# Substitutions in a minibinder against YlbF

The target is the cell fate regulator YlbF (YheA/YmcA/DUF963 family) from Halanaerobacter jeridensis.

Target sequence: MSLEAKAENLADAIANSSEFEELKDAEAKLEENEEAQSIMQKFQSKQQQVQMMQQTGQEIDEDVKEELQSLRSEMQDNDVISELMSKQQEFNKIMEEVNNVLSTAIQGEEEDCGHDHGGCAGGCC

Starting binder sequence: NPSEKILRRARARRTLQRLLMFFQFEIIMIKIDGGGGEEAKEKIRKKKQIMELMQLVLSIIFRR

Co-folded model of the target and the binder:
């Protein structure tokens, strides 16, 4: 089996995972919720502003930090958005596992990539 | 049904693109919370590796 065919099998396994399916379901709920969409538009706009500031070497001042923290809280308080973020975290876990496998195979054993420091607790996040 | 397959791929692409946007936001928040500390730099490096892997998966799944 060619390397390309094996890569396609991996991509298919990722796309067919329950984690990705649940992520798509949460995304669909977001598209049906006007309040969540409004918050997401603010999020996208602010993120673009900050990325421009960082590309020009500008520091993020205290007012912008407060806006980002307030936006984060607003997103966490919205049930639809917080569910989406939770499903994103679950999907991120499988992508980290895939990345660790690939990194170990290419670079060899660096420091036990993917090894927990004290179990699967938040220390990995 | 080809039309349904096209729609499923478009929805999957949108889902992954939004996820990448959230990753970029998390990187910004790590910089705000941790500044330029060594632990914060390592977290950002790992997230960027995951973002690149997701973009590669996107290109494999969703090329014509």
């Amino acid at each position: 089996m060619s390397l390309e065919a094996k890569a396609e099998n991996l991509a298919d396994a990722i796309a067919n995972s329950s984690e990705f399916e649940e992520l798509k379901d949460a995304e669909a709920k977001l598209e049906e919720n006007e309040e969540a969409q409004s918050i997401m538009q603010k999020f996208q706009s602010k993120q673009q502003q900050v990325q421009m500031m960082q590309q020009t070497g500008q520091e993020i001042d205290e007012d912008v930090k407060e806006e980002l923290q307030s936006l984060r809280s607003e997103m966490q308080d919205n049930d639809v958005i917080s569910e989406l973020m939770s499903k994103q975290q679950e999907f991120n876990k499988i992508m980290e596992e895939v990345n660790n496998v690939l990194s170990t195979a290419i670079q060899g054993e660096e420091e036990d990539c993917g090894h927990d420091h004290g179990g699967c607790a938040g220390g990995c996040c | 049904n080809p039309s349904e397959k096209i729609l499923r791929r478009a929805r999957a692409r949108r889902t992954l693109q939004r996820l990448l946007m959230f990753f970029q936001f998390e990187i910004i928040m790590i910089k705000i919370d941790g500044g330029g500390g060594e632990e914060a730099k390592e977290k950002i490096r790992k997230k960027k590796q995951i973002m690149e892997l997701m973009q590669l998966v996107l290109s494999i799944i969703f090329r014509r």

All structures and binding changes came from computational prediction, and none was measured in the lab.

## 1. L16M/I32M/I50W

The L16M/I32M/I50W mutant was predicted to bind far worse than the starting design and was discarded. Binder position 16, in the first helix, still touched target F20 and F91, while M32 added target I60 to K65 and L68. In the second helix, W50 kept target M95, E96 and N99. These largely preserved contacts did not explain the drop.

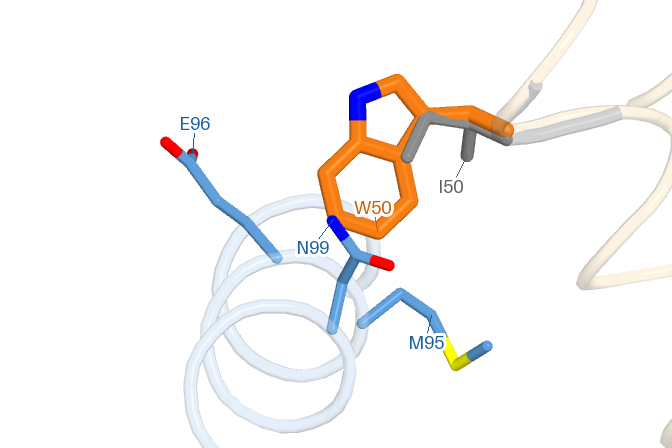
I50W beside target M95, E96 and N99, with the old side chain gray, the new one orange and target residues blue. Each close-up shows one of several predicted models, with close polar atoms joined by dashes; the text counts only contacts that most of the models share.

## 2. T15W/F25R/I28T

T15W/F25R/I28T, all in the first helix, was expected to give a weaker binder, so the starting design stayed. W15 lost threonine's contacts with target F20 and L23, lying against K24 and E27. R25 kept target F43 but exchanged R72 for M75, and T28 left target V50 to hydrogen-bond with Q47. Lost nonpolar packing may have outweighed the polar gains.

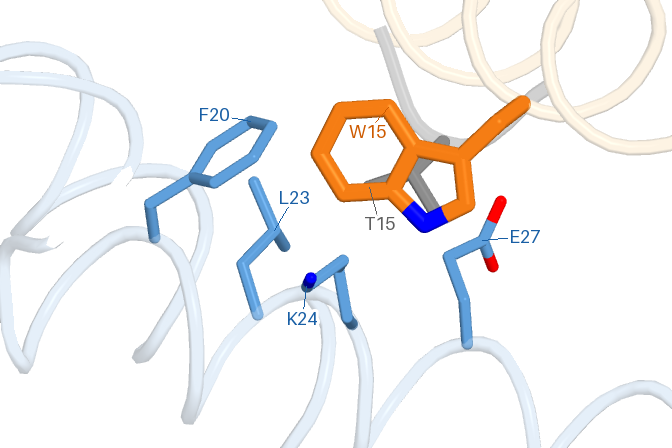
T15W with target F20, L23, K24 and E27.

## 3. F22Y/I50A/L53A

Combining F22Y/I50A/L53A was predicted to impair binding severely, and the mutant was dropped. Binder F22 had nestled among target M40, F43, M75, L84, M85 and Q88; tyrosine retained only M85 and Q88, perhaps because its hydroxyl suited the greasy pocket poorly. Both alanines also lost touch with target M95, so the damage could have arisen on either helix.

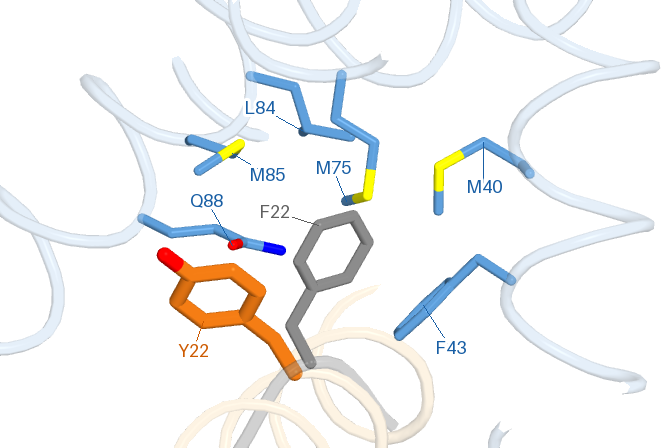
F22Y with target M40, F43, M75, L84, M85 and Q88.

## 4. I28P/Q49S/L53M

I28P/Q49S/L53M was predicted to destabilize the complex and was not kept. S49 preserved a hydrogen bond to target N99, and M53 added target L102 to M95, V98 and N99. P28 still touched target V50, but binder M21 lost its backbone hydrogen bond to target Q47. Proline may have distorted the first helix, although it was not tested alone.

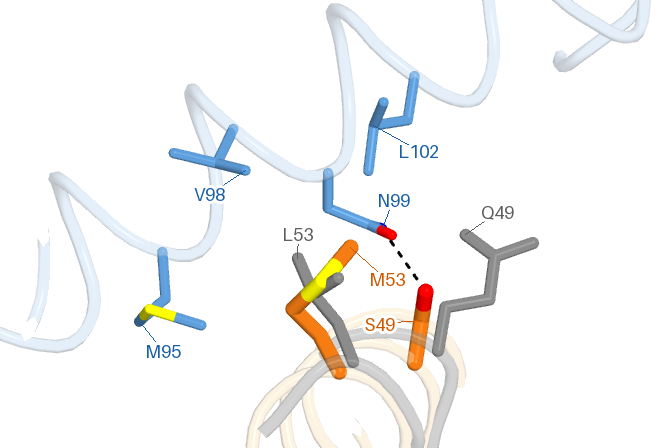
L53M and Q49S with target M95, V98, N99 and L102.

## 5. I61V

I61V left predicted binding about the same, and the starting design remained the running best. Late in the second helix, isoleucine had touched target A11, whereas the shorter valine made no steady contact. That small patch of packing apparently contributed little.

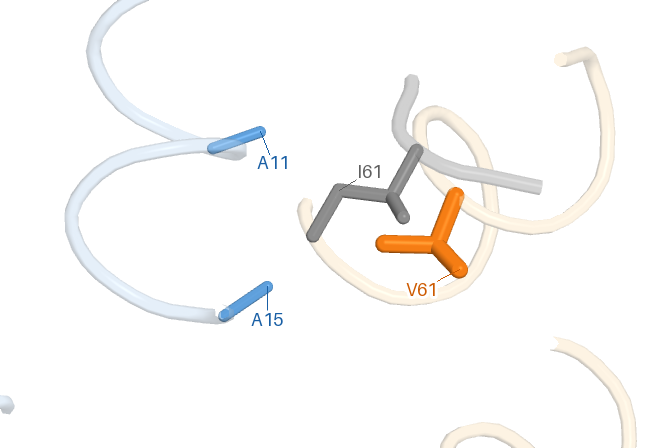
I61V near target A11 and A15.

## 6. A12T

The A12T mutant was predicted to bind better and became the running best. Both side chains rested against target F20 from the first helix, and distant binder R63 gained packing with target E4. The larger threonine may have fitted the aromatic ring more snugly, though its contact partner was unchanged.

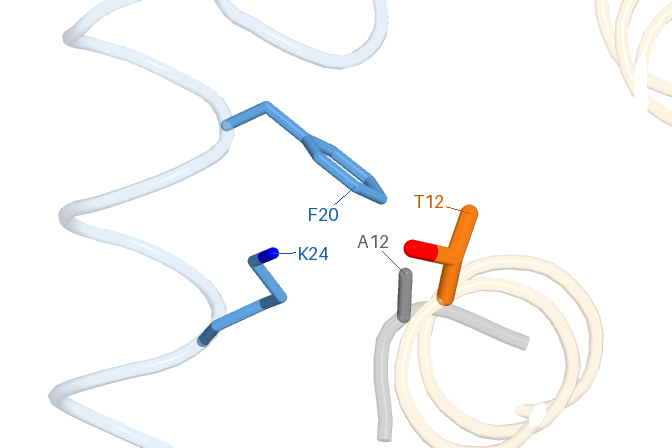
A12T with target F20 and K24.

## 7. T15I/L19V/F23L

Adding T15I/L19V/F23L was predicted to improve binding, and all three were carried forward with T12. I15 gave up a hydrogen bond to target E27 but still touched it, along with F20, L23 and K24. V19 kept target Q88 and F91, L23 kept target N92, and binder R11 and R14 gained salt bridges to target E27. Isoleucine plausibly suited its partly hydrophobic surroundings, but no substitution could be credited individually.

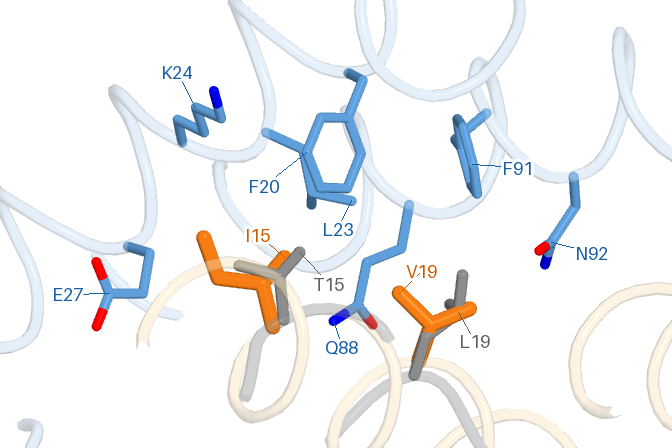
T15I and L19V with target F20, L23, K24, E27, Q88 and F91.

## 8. F22L/E26N/R63K

F22L/E26N/R63K was expected to be a weaker binder than the running best and was set aside. Leucine reached only target F43 and Q88 in the pocket that phenylalanine had occupied. N26 lost a hydrogen bond to target Q89, and K63, in the binder's tail, kept a salt bridge to target E4 but not E8. Any of these losses might have contributed.

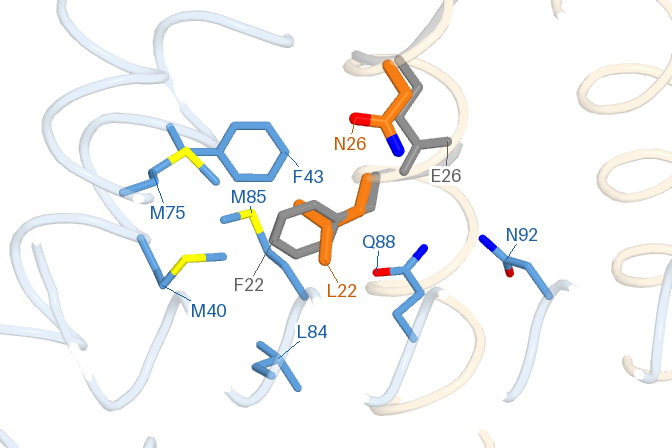
F22L and E26N with target M40, F43, M75, L84, M85, Q88 and N92.

## 9. L7R/E26D/I50L

Predicted binding was essentially unchanged by L7R/E26D/I50L, which was not adopted. Binder position 7 had no steady target contact before or after, and the shorter D26 lost the hydrogen bond to target Q89, suggesting that bond was dispensable. L50 kept target M95 and E96 and added N92, consistent with one aliphatic side chain standing in for another.

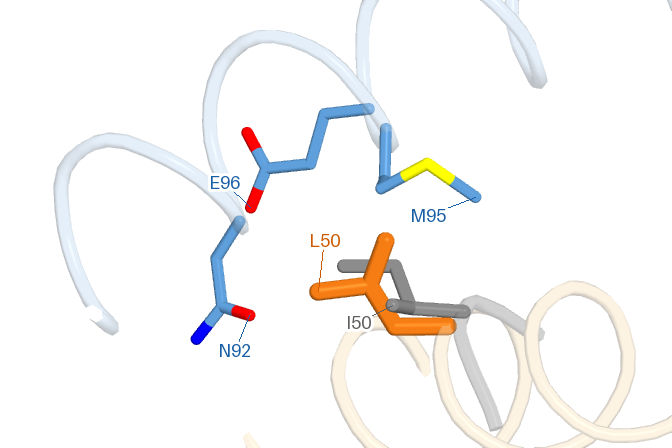
I50L with target N92, M95 and E96.

## 10. R11E/F22L/R63Y

R11E/F22L/R63Y was expected to bind about as well as the running best, which stayed in place. E11 still touched target K24 but lost arginine's hydrogen bond to that backbone and its salt bridge to target E27. Y63 let go of target E4 and E8, while binder R64 picked up target E8 and D12, possibly compensating. L22 again reached only target F43 and Q88, so reduced pocket contact alone could not readily explain mutant 8.

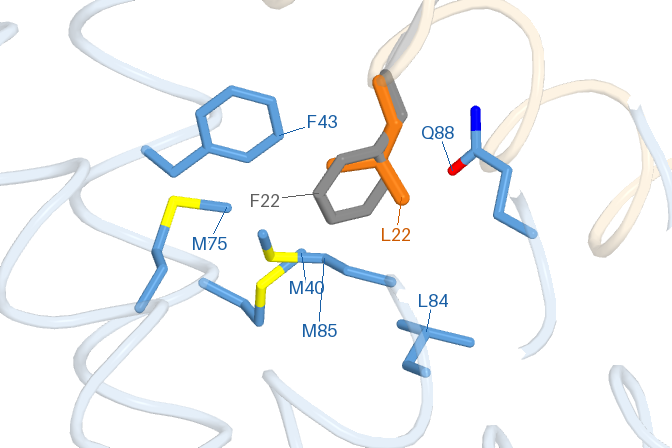
F22L with target M40, F43, M75, L84, M85 and Q88.

## 11. G36D

G36D made no appreciable difference to predicted binding and was left out. Neither residue, in the loop between the binder's helices, touched the target steadily. Binder R11 and R14 lost their salt bridges to target E27, which suggested that those pairings mattered little.

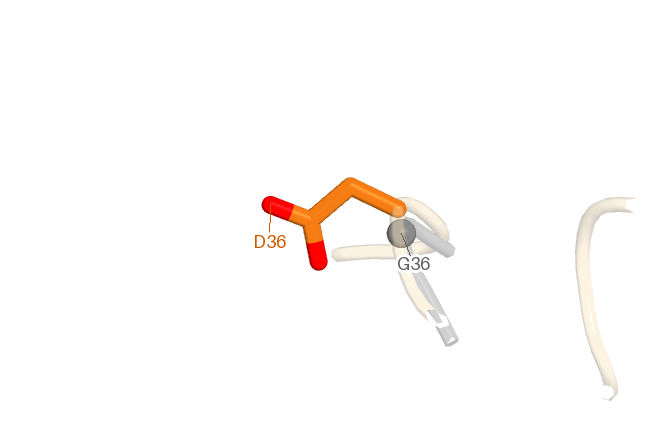
G36D, with no target residue close enough to be drawn.

## 12. R11W/L23F/L53F

The R11W/L23F/L53F mutant was predicted to bind worse and was rejected. W11 replaced arginine's polar bonds with packing against target K24, E27 and A28. F23 kept target N92, and F53 extended its contacts to target L102. However, binder T12 and L16 lost target F20, and L16 also lost F91, so the added bulk may have unseated the first helix.

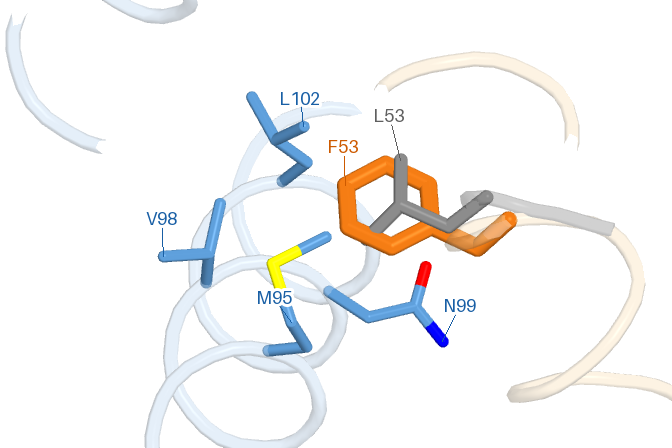
L53F with target M95, V98, N99 and L102.

## 13. I50A

On its own, I50A was predicted to impair binding, so isoleucine stayed. Alanine made no steady contact where isoleucine had met target M95 and E96, and binder K46 lost its salt bridge to target E96. The position seemed to need more reach than a methyl group offers, which may also have contributed to the outcome of mutant 3.

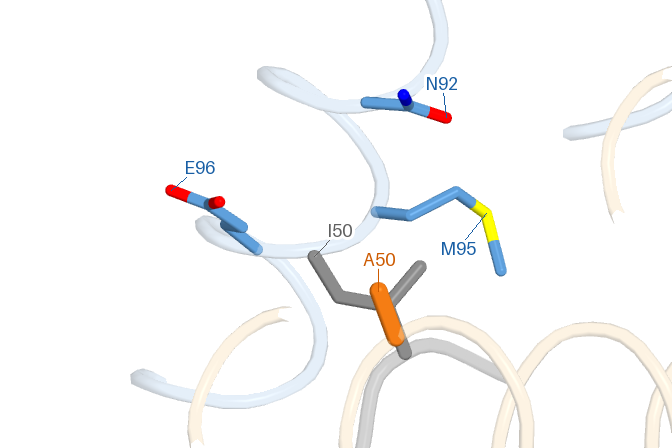
I50A near target N92, M95 and E96.

## 14. M54F

M54F was predicted to destabilize the complex, and methionine was retained. Both residues touched target F91 and M95 from the second helix. With phenylalanine, though, binder I15 and L16 lost target F20, and binder V19 lost target F91. The rigid ring probably crowded a junction that flexible methionine could fit.

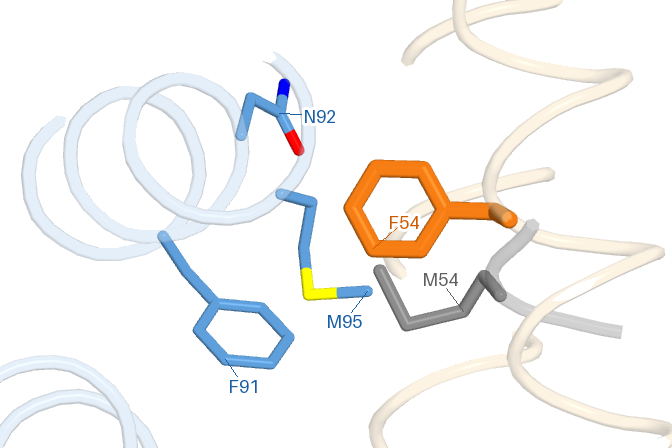
M54F with target F91, N92 and M95.

## 15. L53F

Tested alone, L53F was predicted to bind much like the running best and was not taken forward. The ring kept target M95, V98 and N99 and added L102, while binder V19 lost target F91. This site apparently tolerated bulk, pointing to R11W, L23F or a combined effect as the problem in mutant 12.

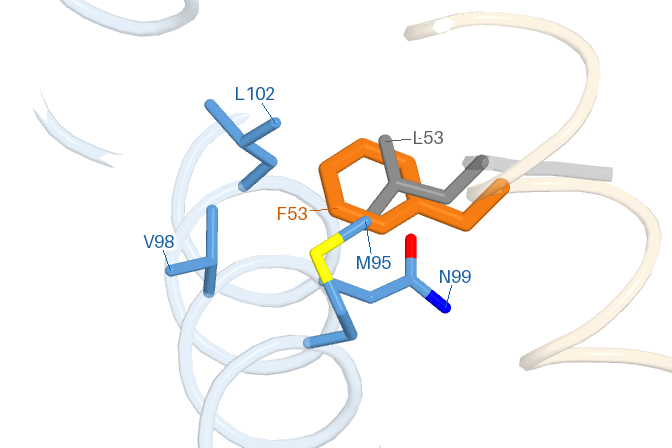
L53F with target M95, V98, N99 and L102.

## 16. R14V/L16K/D33T

R14V/L16K/D33T was expected to yield a weaker binder and was passed over. V14 and T33 lost salt bridges to target E27 and R72, respectively. K16 made no steady contact where leucine had touched target F20 and F91. A charge beside those aromatic rings was a plausible cause, though the substitutions were not separated.

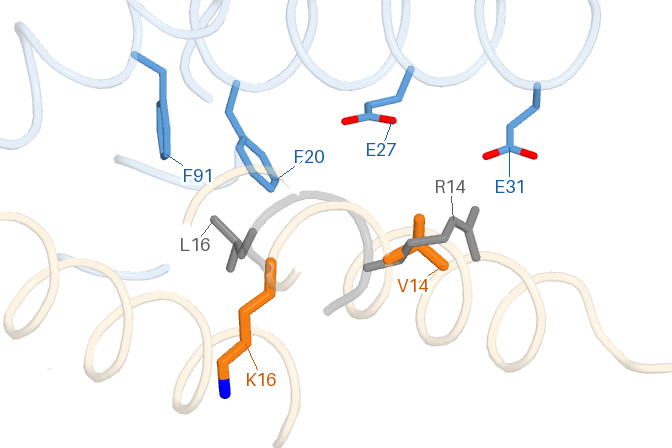
L16K and R14V with target F20, E27, E31 and F91.

## 17. R14M/R18S/I61K

R14M/R18S/I61K was predicted to improve binding and became the running best. M14 lost the salt bridge to target E27 and only grazed E31. S18 traded arginine's salt bridge with target E31 for a hydrogen bond to E27, while binder R11 switched its salt bridge from E27 to E31. Where isoleucine had merely brushed target A11 and A15, K61 lay against both and formed a salt bridge with target D12. That pairing or less crowding among arginines may have helped, but neither was isolated.

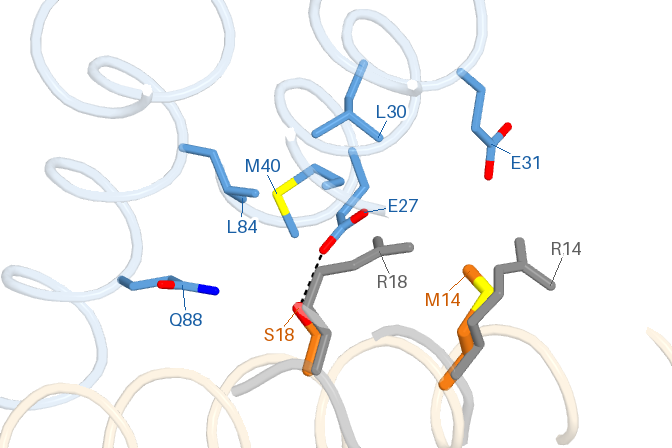
R18S and R14M with target E27, L30, E31, M40, L84 and Q88.

## What the target wants from a binder

The best design overall was mutant 17, which carried A12T/R14M/T15I/R18S/L19V/F23L/I61K and was predicted to bind far better than the starting design.

Final binder sequence: NPSEKILRRARTRMILQSVLMFLQFEIIMIKIDGGGGEEAKEKIRKKKQIMELMQLVLSIKFRR

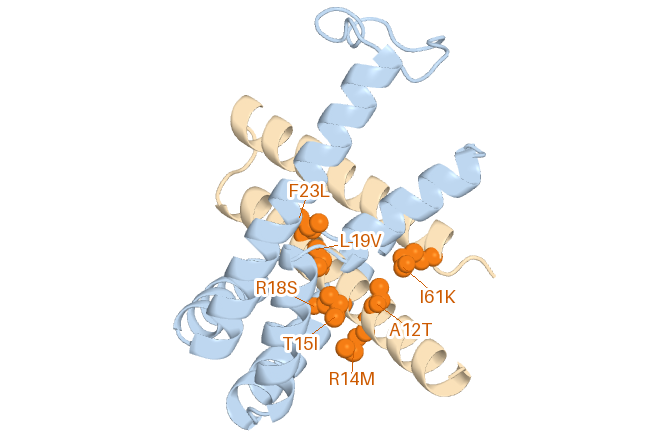
The final complex, with the target pale blue, the binder pale orange and side chains that differ from the start as orange spheres.

The predictions favored moderately sized, mostly nonpolar side chains around target F20 and F91: binder T12, I15, L16, V19 and M54. Among the gains, only threonine at 12 was established by a single substitution. Binder F22 made the fullest contact with the pocket lined by target M40, F43, M75, L84 and M85, although leucine was tolerated in one combination. Binder M21, F25, I28, M29 and I32 extended the interface along the first helix. Near target M95, the predictions favored isoleucine or leucine at binder position 50 and accepted leucine or phenylalanine at 53.

Polar contacts appeared more interchangeable. The best design paired binder R11, S18, D33 and K61 with target E31, E27, R72 and D12, respectively, but several salt bridges elsewhere disappeared without a predicted penalty.

The predictions argued most directly against alanine at binder position 50 and phenylalanine at 54. With less certainty, because they came in combinations, they also disfavored tryptophan at 11, 15 or 50, lysine at 16, tyrosine at 22 and proline at 28.